# Tuning a nanobody against a bacterial SET domain-containing protein

The target is a SET domain-containing protein from Bacteria: MIGGAGSLAAMIRSTDEPPQGMTPDDKGVAVRKVAAAGRGVFATRRFARGEVICRNPVLLLDQEDWRRCEATILDDYVYAWPEEGRPRAVSLGVGSLFNASDSPNIDVEIDVAAKTLTFRAIRPVEPGQELVLDYGWGAGAADRIRGGKSRTLHVVG

The starting nanobody, numbered sequentially rather than by an antibody scheme: QVQLQESGGGLVQAGDSLRLSCAASGRTSSIKAMGWFRQAPGKEREFVAGIIWKTGRTHYADFVKGRFTISRDNVKNTVYLQMNSLKPEDTAVYYCAALIAIGSTYRERFYDYWGQGTQVTVSS

Co-folded model of the target and the binder:
Amino acid sequence: MIGGAGSLAAMIRSTDEPPQGMTPDDKGVAVRKVAAAGRGVFATRRFARGEVICRNPVLLLDQEDWRRCEATILDDYVYAWPEEGRPRAVSLGVGSLFNASDSPNIDVEIDVAAKTLTFRAIRPVEPGQELVLDYGWGAGAADRIRGGKSRTLHVVG
Amino acid sequence: QVQLQESGGGLVQAGDSLRLSCAASGRTSSIKAMGWFRQAPGKEREFVAGIIWKTGRTHYADFVKGRFTISRDNVKNTVYLQMNSLKPEDTAVYYCAALIAIGSTYRERFYDYWGQGTQVTVSS
């Protein structure tokens, strides 16, 4: 019984083998080094336009938590979150590792009710290509925020 | 942590041009995007233009229609708004804002830091 006394042991007691053919969301991407001494996310298979790359749950930071975390490494990995009182979200998965580009091949959709970020191809992506996004979603882009109400965006493609 | 100071506002006639500046200081390495917003009397503040600091990619409100151009100077940590062909309806207080996260540049709620604003008045 050593530190973290409920967490690791509980994970070990669950059945560790996933059902055959139901592998979690690691398919089709790999994290690799890029020339600028950072990391990027690369396709390892073909993605069609409109295809979901991944859907990441988020860790939401309220104002107090963000104040304590800003000016740390988290500055480079957080998404703005549209829900009042929760200004920042950390993507739990590769979604925090996509690099910026002025020629993006993915977009991001925020689902406030589901607390997820969905990353979707906006053009065909071939194996070996880096997955990159526009960090800013300009005013001319479709609103990709879903609130679980009248504000639902569907990215077609 | 980030301080923003706008300048360059003033009174001009319709058809004139004006260039606004916004100098950022403090923890500027955290800035992911800069934006310009404006607020006319009795109206809600609205997005004008945004620029992604790392890539230079720009975003514009539909009403801009090529009349305004946002740009940046990485050395001076300054963002500019060149406003051409000004109309009386462009009269507003113009605000500079900084976004410290990945997110839509048009959503004012996403921006963490704001300048005090600079008045632009366009007479007919």

All structures and binding effects described here are computed predictions, not measurements.

## T55L and A101M

Problem: The binder's Thr55, in CDR2, rests against target Ala100 and Ser101. Its Ala101, in CDR3, sits against target Val78, Tyr79, Ala80 and Arg88. How do leucine and methionine fare here?

Solution: The mutant is predicted to bind far more weakly than the start, and no reliable pose emerges. Methionine may overfill a snug site, but the effects of the two swaps cannot be separated.

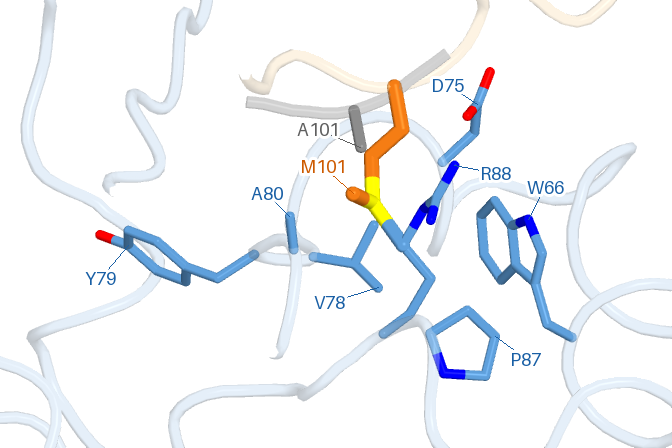
A101M near target Val78, Tyr79, Ala80 and Arg88, with the old side chain gray, the new one orange and target residues blue. These views use one predicted model apiece and draw its polar contacts as dashes; some don't hold up in repeat predictions, and the text doesn't count them.

## G103F

Problem: Gly103, in the binder's CDR3, forms a backbone-to-backbone hydrogen bond with target Tyr135. What happens when it becomes phenylalanine?

Solution: Predicted binding is sharply reduced, with no trustworthy placement of the nanobody. Glycine needs little room and allows unusual backbone angles, and the loop probably relies on one or both properties.

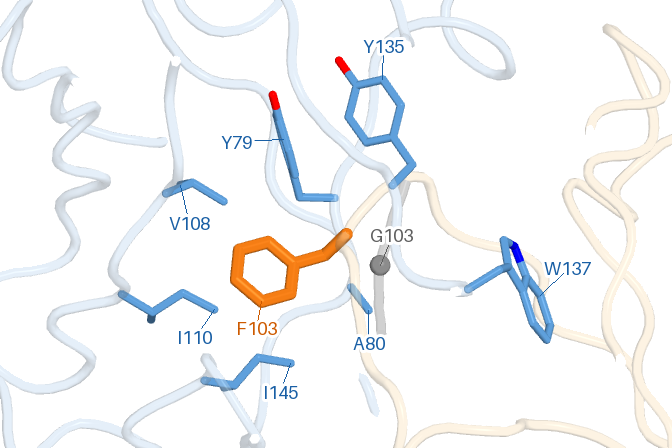
G103F among target Tyr79, Tyr135 and Trp137.

## Y106D

Problem: Further along CDR3, Tyr106 lies against target Gly138 and hydrogen-bonds to target Asp143. What does aspartate do in its place?

Solution: This swap is predicted to diminish binding greatly, leaving the pose uncertain. A short, negative side chain plausibly gives up packing surface and is repelled by the target's Asp143.

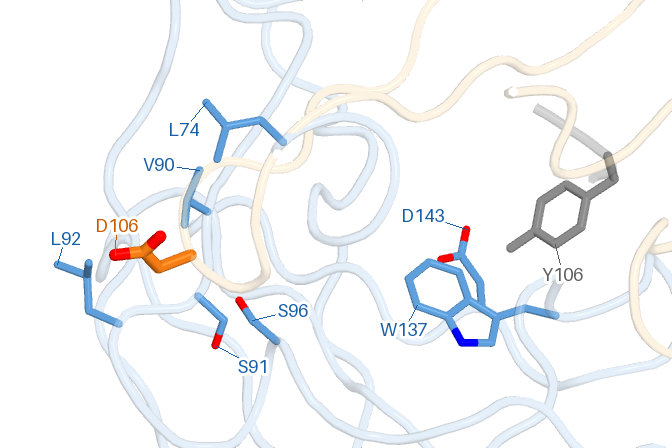
Y106D laid onto the earlier design's pose, with target Trp137 and Asp143 among the residues drawn.

## G103A and S104T

Problem: The binder's Gly103 bonds to the backbone of target Tyr135, and its neighbor Ser104 touches target Trp137. What comes of adding a methyl group to each?

Solution: The mutant underperforms badly in silico and has no dependable pose. The loss of glycine is a reasonable suspect given G103F, although threonine could also contribute.

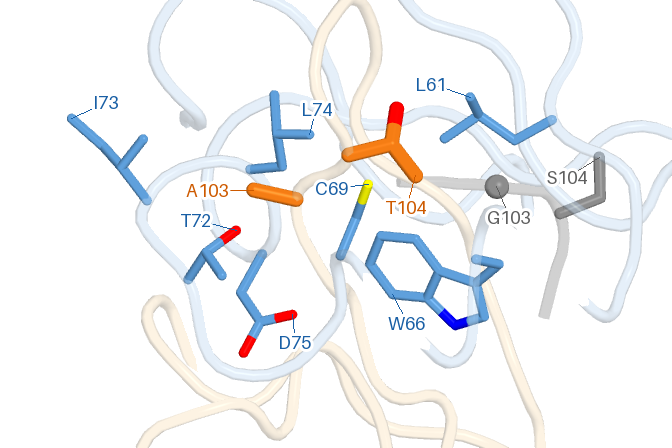
G103A and S104T laid onto the earlier design's pose, with target Trp66, Leu74 and Asp75 among the residues drawn.

## R107F

Problem: Arg107, in CDR3, forms a salt bridge with target Asp143 and leans on target Ile145. What follows from trading its charge for an aromatic ring?

Solution: Predicted binding is improved, making this the best design so far. Phe107 settles against target Ala142. Elsewhere, binder Asp112 gains a salt bridge to target Arg86, and binder Arg109 loses its bond to the backbone of target Pro82. The nonpolar patch beside position 107 seems to suit a phenyl ring.

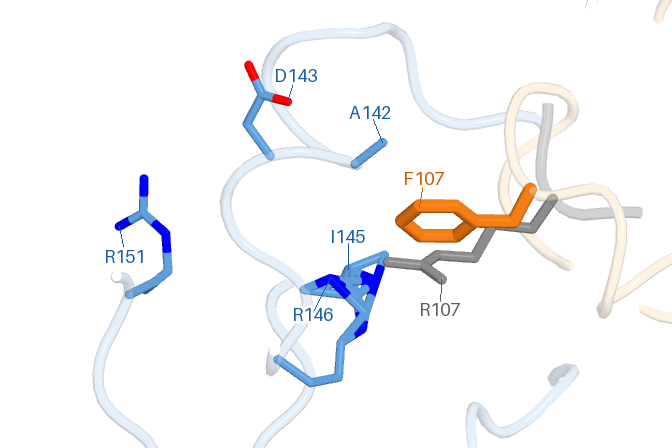
R107F beside target Ala142, Asp143 and Ile145.

## I100K and I102R

Problem: In CDR3, Ile100 only grazes target Trp66, Asp75 and Arg88. Binder Ile102 pairs its backbone with target Val78 and Ala80 and contacts target Tyr79 and Tyr135. How does the design respond to a positive charge at both positions?

Solution: It is predicted to bind more tightly, and both swaps are carried forward. Arg102 keeps the backbone pairing and adds hydrogen bonds to both tyrosines and to the backbones of target Asp76 and Ser96. Lys100 makes little contact, though the nearby target Asp75 may favor its charge. Neither swap can be credited alone.

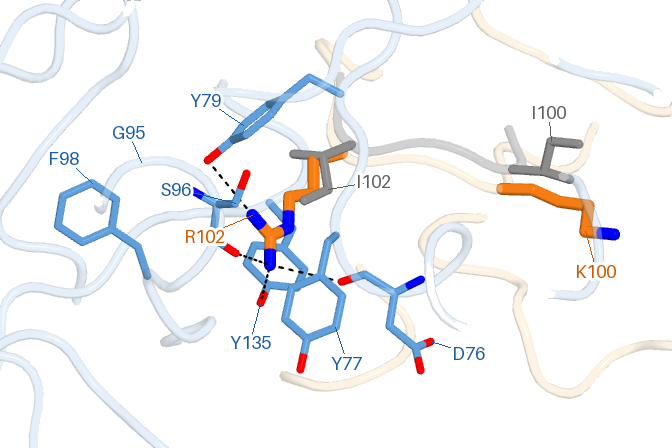
I102R and I100K, with target Asp76, Tyr79, Ser96 and Tyr135.

## R102I and R109S

Problem: The binder's Arg102 holds that hydrogen-bond network, while Arg109, also in CDR3, now forms a salt bridge with target Glu84. What if they become isoleucine and serine?

Solution: Predicted binding is essentially unchanged, so the best design so far keeps both arginines. Ile102 retains the backbone pairing, and Ser109 bonds to the backbone of target Thr152. Unless the swaps offset each other, the extra bonds of Arg102 appear to add little.

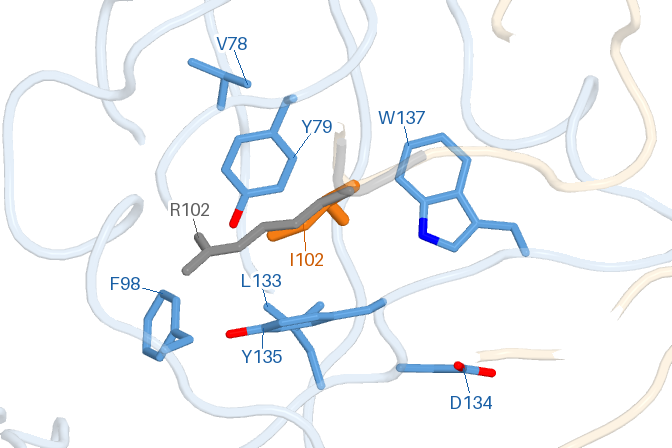
R102I among target Val78, Tyr79, Tyr135 and Trp137.

## R27Y and T55L

Problem: Arg27, in CDR1, touches target Ala71, and Thr55, in CDR2, lies along target Ala100, Ser101 and Asp102. What is the effect of tyrosine and leucine here?

Solution: The mutant is predicted to bind much worse. Tyr27 still meets target Ala71, while Leu55 also reaches target Arg151 and Leu153. The pose shifts, and binder Arg57 loses its packing against target Pro104 and Asp134. Leucine may be displacing CDR2, but its effect is not isolated.

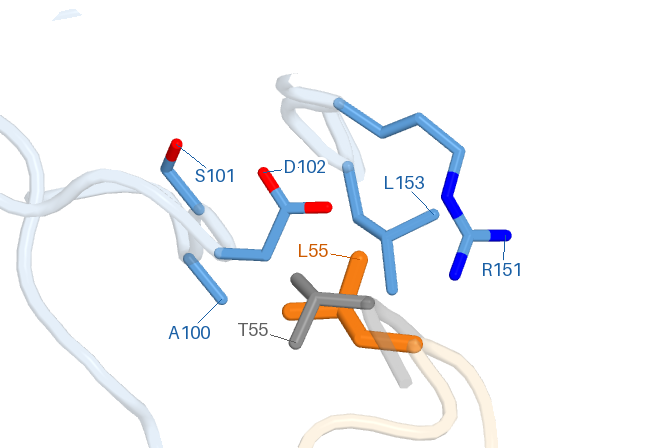
T55L with target Ala100, Ser101, Asp102, Arg151 and Leu153.

## T55N, G103S, S104Y and F107H

Problem: Binder Thr55 lies along target residues 100 to 102, while binder Gly103 and Ser104 bond to the backbones of target Tyr135 and Trp137. Binder Phe107 now contacts target Pro82, Lys149, Arg151, Thr152 and Leu153. How does changing all four turn out?

Solution: Predicted binding falls steeply. With no credible pose, contacts cannot identify the cause, though the result resembles those of the earlier mutants lacking Gly103.

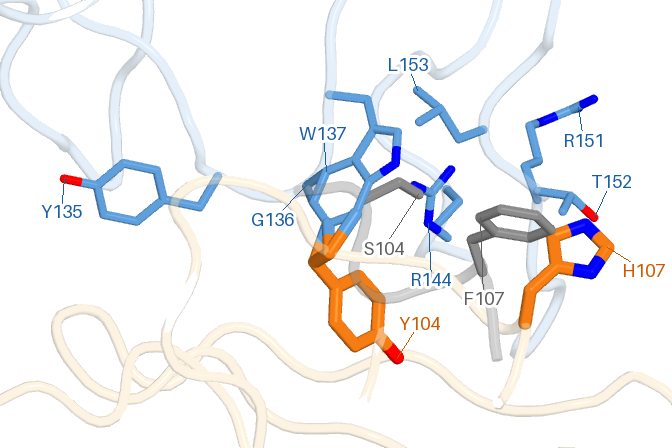
S104Y and F107H, with target Tyr135, Trp137, Arg151 and Leu153.

## I52V, K54E, R102I and R109S

Problem: In CDR2, Ile52 contacts target Tyr135 and Gly136, and Lys54 just brushes target Ala100. In CDR3, Arg102 bonds to target Tyr79 and Tyr135, among others, and Arg109 pairs with target Glu84. What happens when valine and glutamate in CDR2 join the two arginine swaps?

Solution: This mutant outperforms the best design so far in silico and replaces it. Val52 touches only target Gly136, and Glu54 rests on target Ala100. Ile102 nestles against target Tyr79, Tyr135 and Trp137, while Ser109 makes little contact. Since R102I and R109S were neutral as a pair, the CDR2 swaps probably make the difference, though the contacts do not show which one or why.

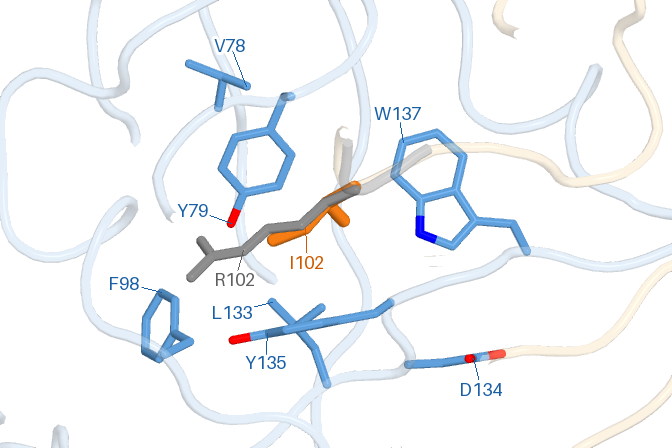
R102I with target Tyr79, Leu133, Tyr135 and Trp137.

## I102R and G103L

Problem: Binder Ile102 sits against those aromatic rings, and binder Gly103 now pairs with the backbones of target Tyr135 and Trp137. What do arginine and leucine bring?

Solution: Together they are predicted to diminish binding severely. Arg102 recovers its network, and Leu103 contacts target Tyr79, Ile110 and Trp137. However, the backbone bond from position 103 to target Trp137 disappears, and binder Thr105 loses contacts with the same loop. Arginine was tolerated before, so leucine probably disturbs the backbone fit.

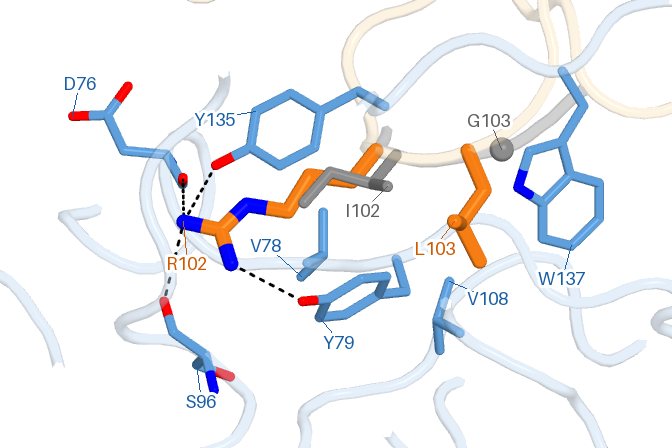
I102R and G103L among target Asp76, Tyr79, Tyr135 and Trp137.

## Y113T

Problem: Tyr113, at the end of CDR3, lies against target Glu70 and hydrogen-bonds to it. How does threonine, which also carries a hydroxyl, compare?

Solution: The mutant is predicted to bind more weakly. Thr113 makes no lasting contact with the target, presumably because it is too short to put its hydroxyl where tyrosine does.

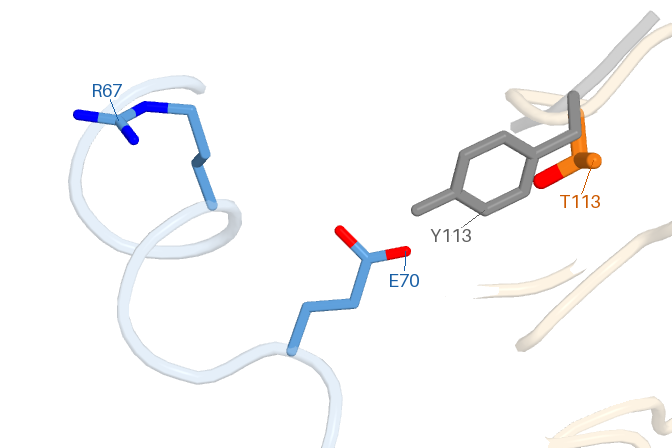
Y113T near target Arg67 and Glu70.

## Y106L

Problem: The binder's Tyr106 now covers target Gly138 and Ala139. What changes with leucine there?

Solution: Predicted binding stays about the same, and tyrosine is retained. Leu106 still rests on target Gly138. Taken with Y106D, this suggests that the position needs uncharged bulk more than a ring or a hydroxyl.

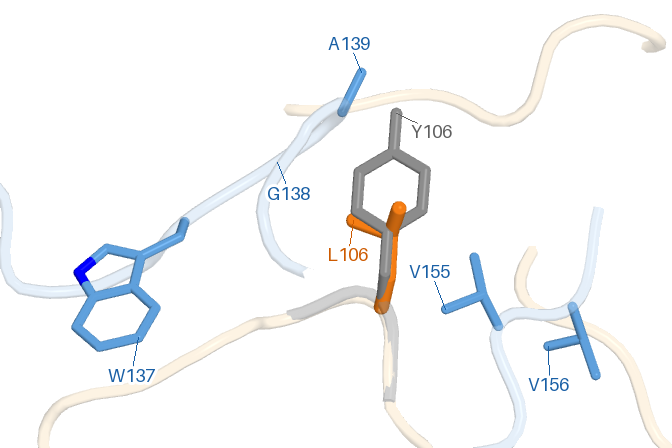
Y106L beside target Trp137, Gly138 and Ala139.

## T105L

Problem: Thr105, in CDR3, touches target Gly136 and bonds to the backbone of target Trp137 through both its own backbone and its side chain. How does leucine do?

Solution: Predicted binding is reduced. Leu105 keeps the packing and the backbone pairing but has no hydroxyl for the side-chain bond, and binder Ser104 loses its packing against target Trp137. A small polar residue seems the better partner for this exposed backbone.

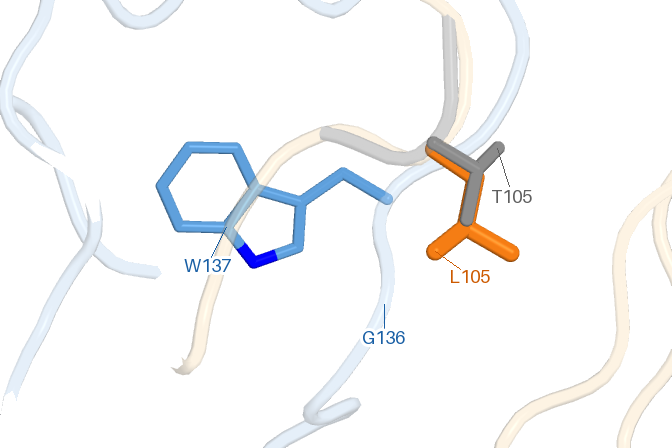
T105L against target Gly136 and Trp137.

## Y113W

Problem: Binder Tyr113 meets target Glu70 through packing and a hydrogen bond. What about tryptophan, a larger ring that can also donate a hydrogen bond?

Solution: This mutant underperforms in silico. Trp113 scarcely contacts the glutamate, and the bond is gone. With both a smaller and a larger donor falling short, the placement of tyrosine's hydroxyl is probably what counts.

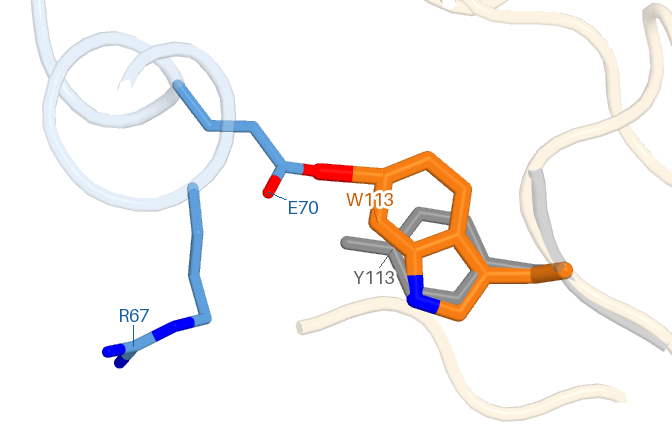
Y113W near target Arg67 and Glu70.

## S30V

Problem: Ser30, in CDR1, touches target Asp75 and hydrogen-bonds to it. What results from a swap to valine?

Solution: The nanobody is predicted to bind worse. Val30 hardly meets target Asp75, and binder Lys100 loses the salt bridge it now makes to that residue. A nonpolar group is likely a poor neighbor for the carboxylate.

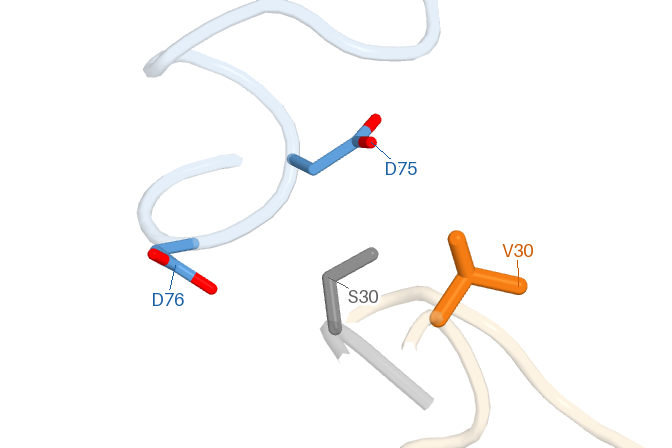
S30V beside target Asp75 and Asp76.

## I102F and F107L

Problem: Binder Ile102 contacts target Tyr79, Tyr135 and Trp137, while binder Phe107 spans target Ala141, Ala142, Ile145, Leu153 and Val155. What if the first gains a ring and the second loses one?

Solution: The mutant is predicted to bind far more weakly and is set aside. Phe102 keeps its backbone bonds but leaves target Trp137, packing along target Asp76 to Tyr79 and against Tyr135. Leu107 reaches only target Ala141 and Leu153. Crowding at 102, thinner coverage at 107, or both could be responsible.

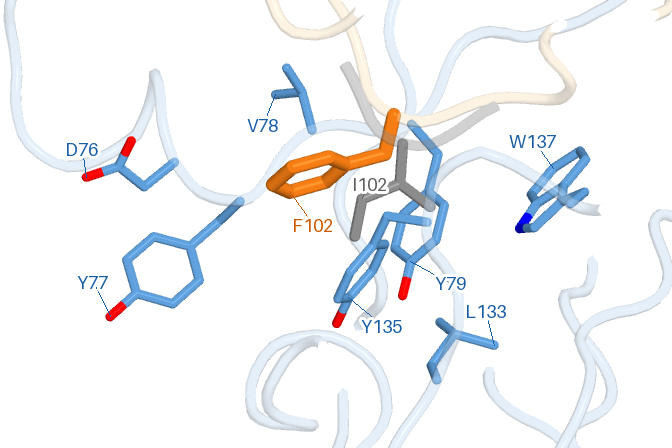
I102F among target Asp76, Tyr77, Tyr79, Tyr135 and Trp137.

## What this target wants from a binder

The best design overall carries I52V, K54E, I100K, R107F and R109S. Its interface is modelled with confidence, and it is predicted to bind far more tightly than the start.

Its sequence: QVQLQESGGGLVQAGDSLRLSCAASGRTSSIKAMGWFRQAPGKEREFVAGIVWETGRTHYADFVKGRFTISRDNVKNTVYLQMNSLKPEDTAVYYCAALKAIGSTYFESFYDYWGQGTQVTVSS

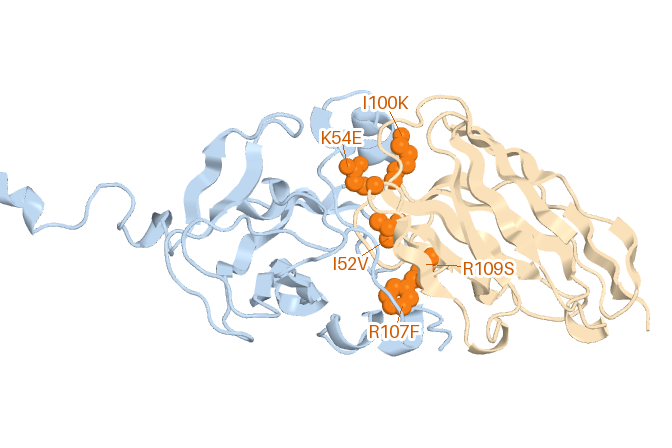
The final complex, with the target pale blue, the binder pale orange and the side chains that differ from the start as orange spheres.

The predictions favor a CDR3 whose backbone pairs with two target segments, Val78 to Ala80 and Tyr135 to Trp137. Binder position 102 accepts isoleucine or arginine, and position 105 does better with threonine than leucine. Position 103 appears to need glycine: every mutant replacing it fares far worse, though only phenylalanine is tested alone.

Beside this core, the predictions favor uncharged bulk at binder position 106 and phenylalanine at 107, over the nonpolar patch around target Ala142 and Ile145. The target's acidic Glu70 and Asp75 suit well-placed hydroxyls from binder Tyr113 and Ser30, with binder Lys100 modelled as bridging both. In CDR2, Val52 and Glu54 are supported only as a pair.

The predictions argue against aspartate at binder position 106 and against losing the hydrogen bonds at 30, 105 and 113. Larger residues at 55 and 101, phenylalanine at 102 and leucine at 107 also deserve caution, although each appears only alongside other swaps.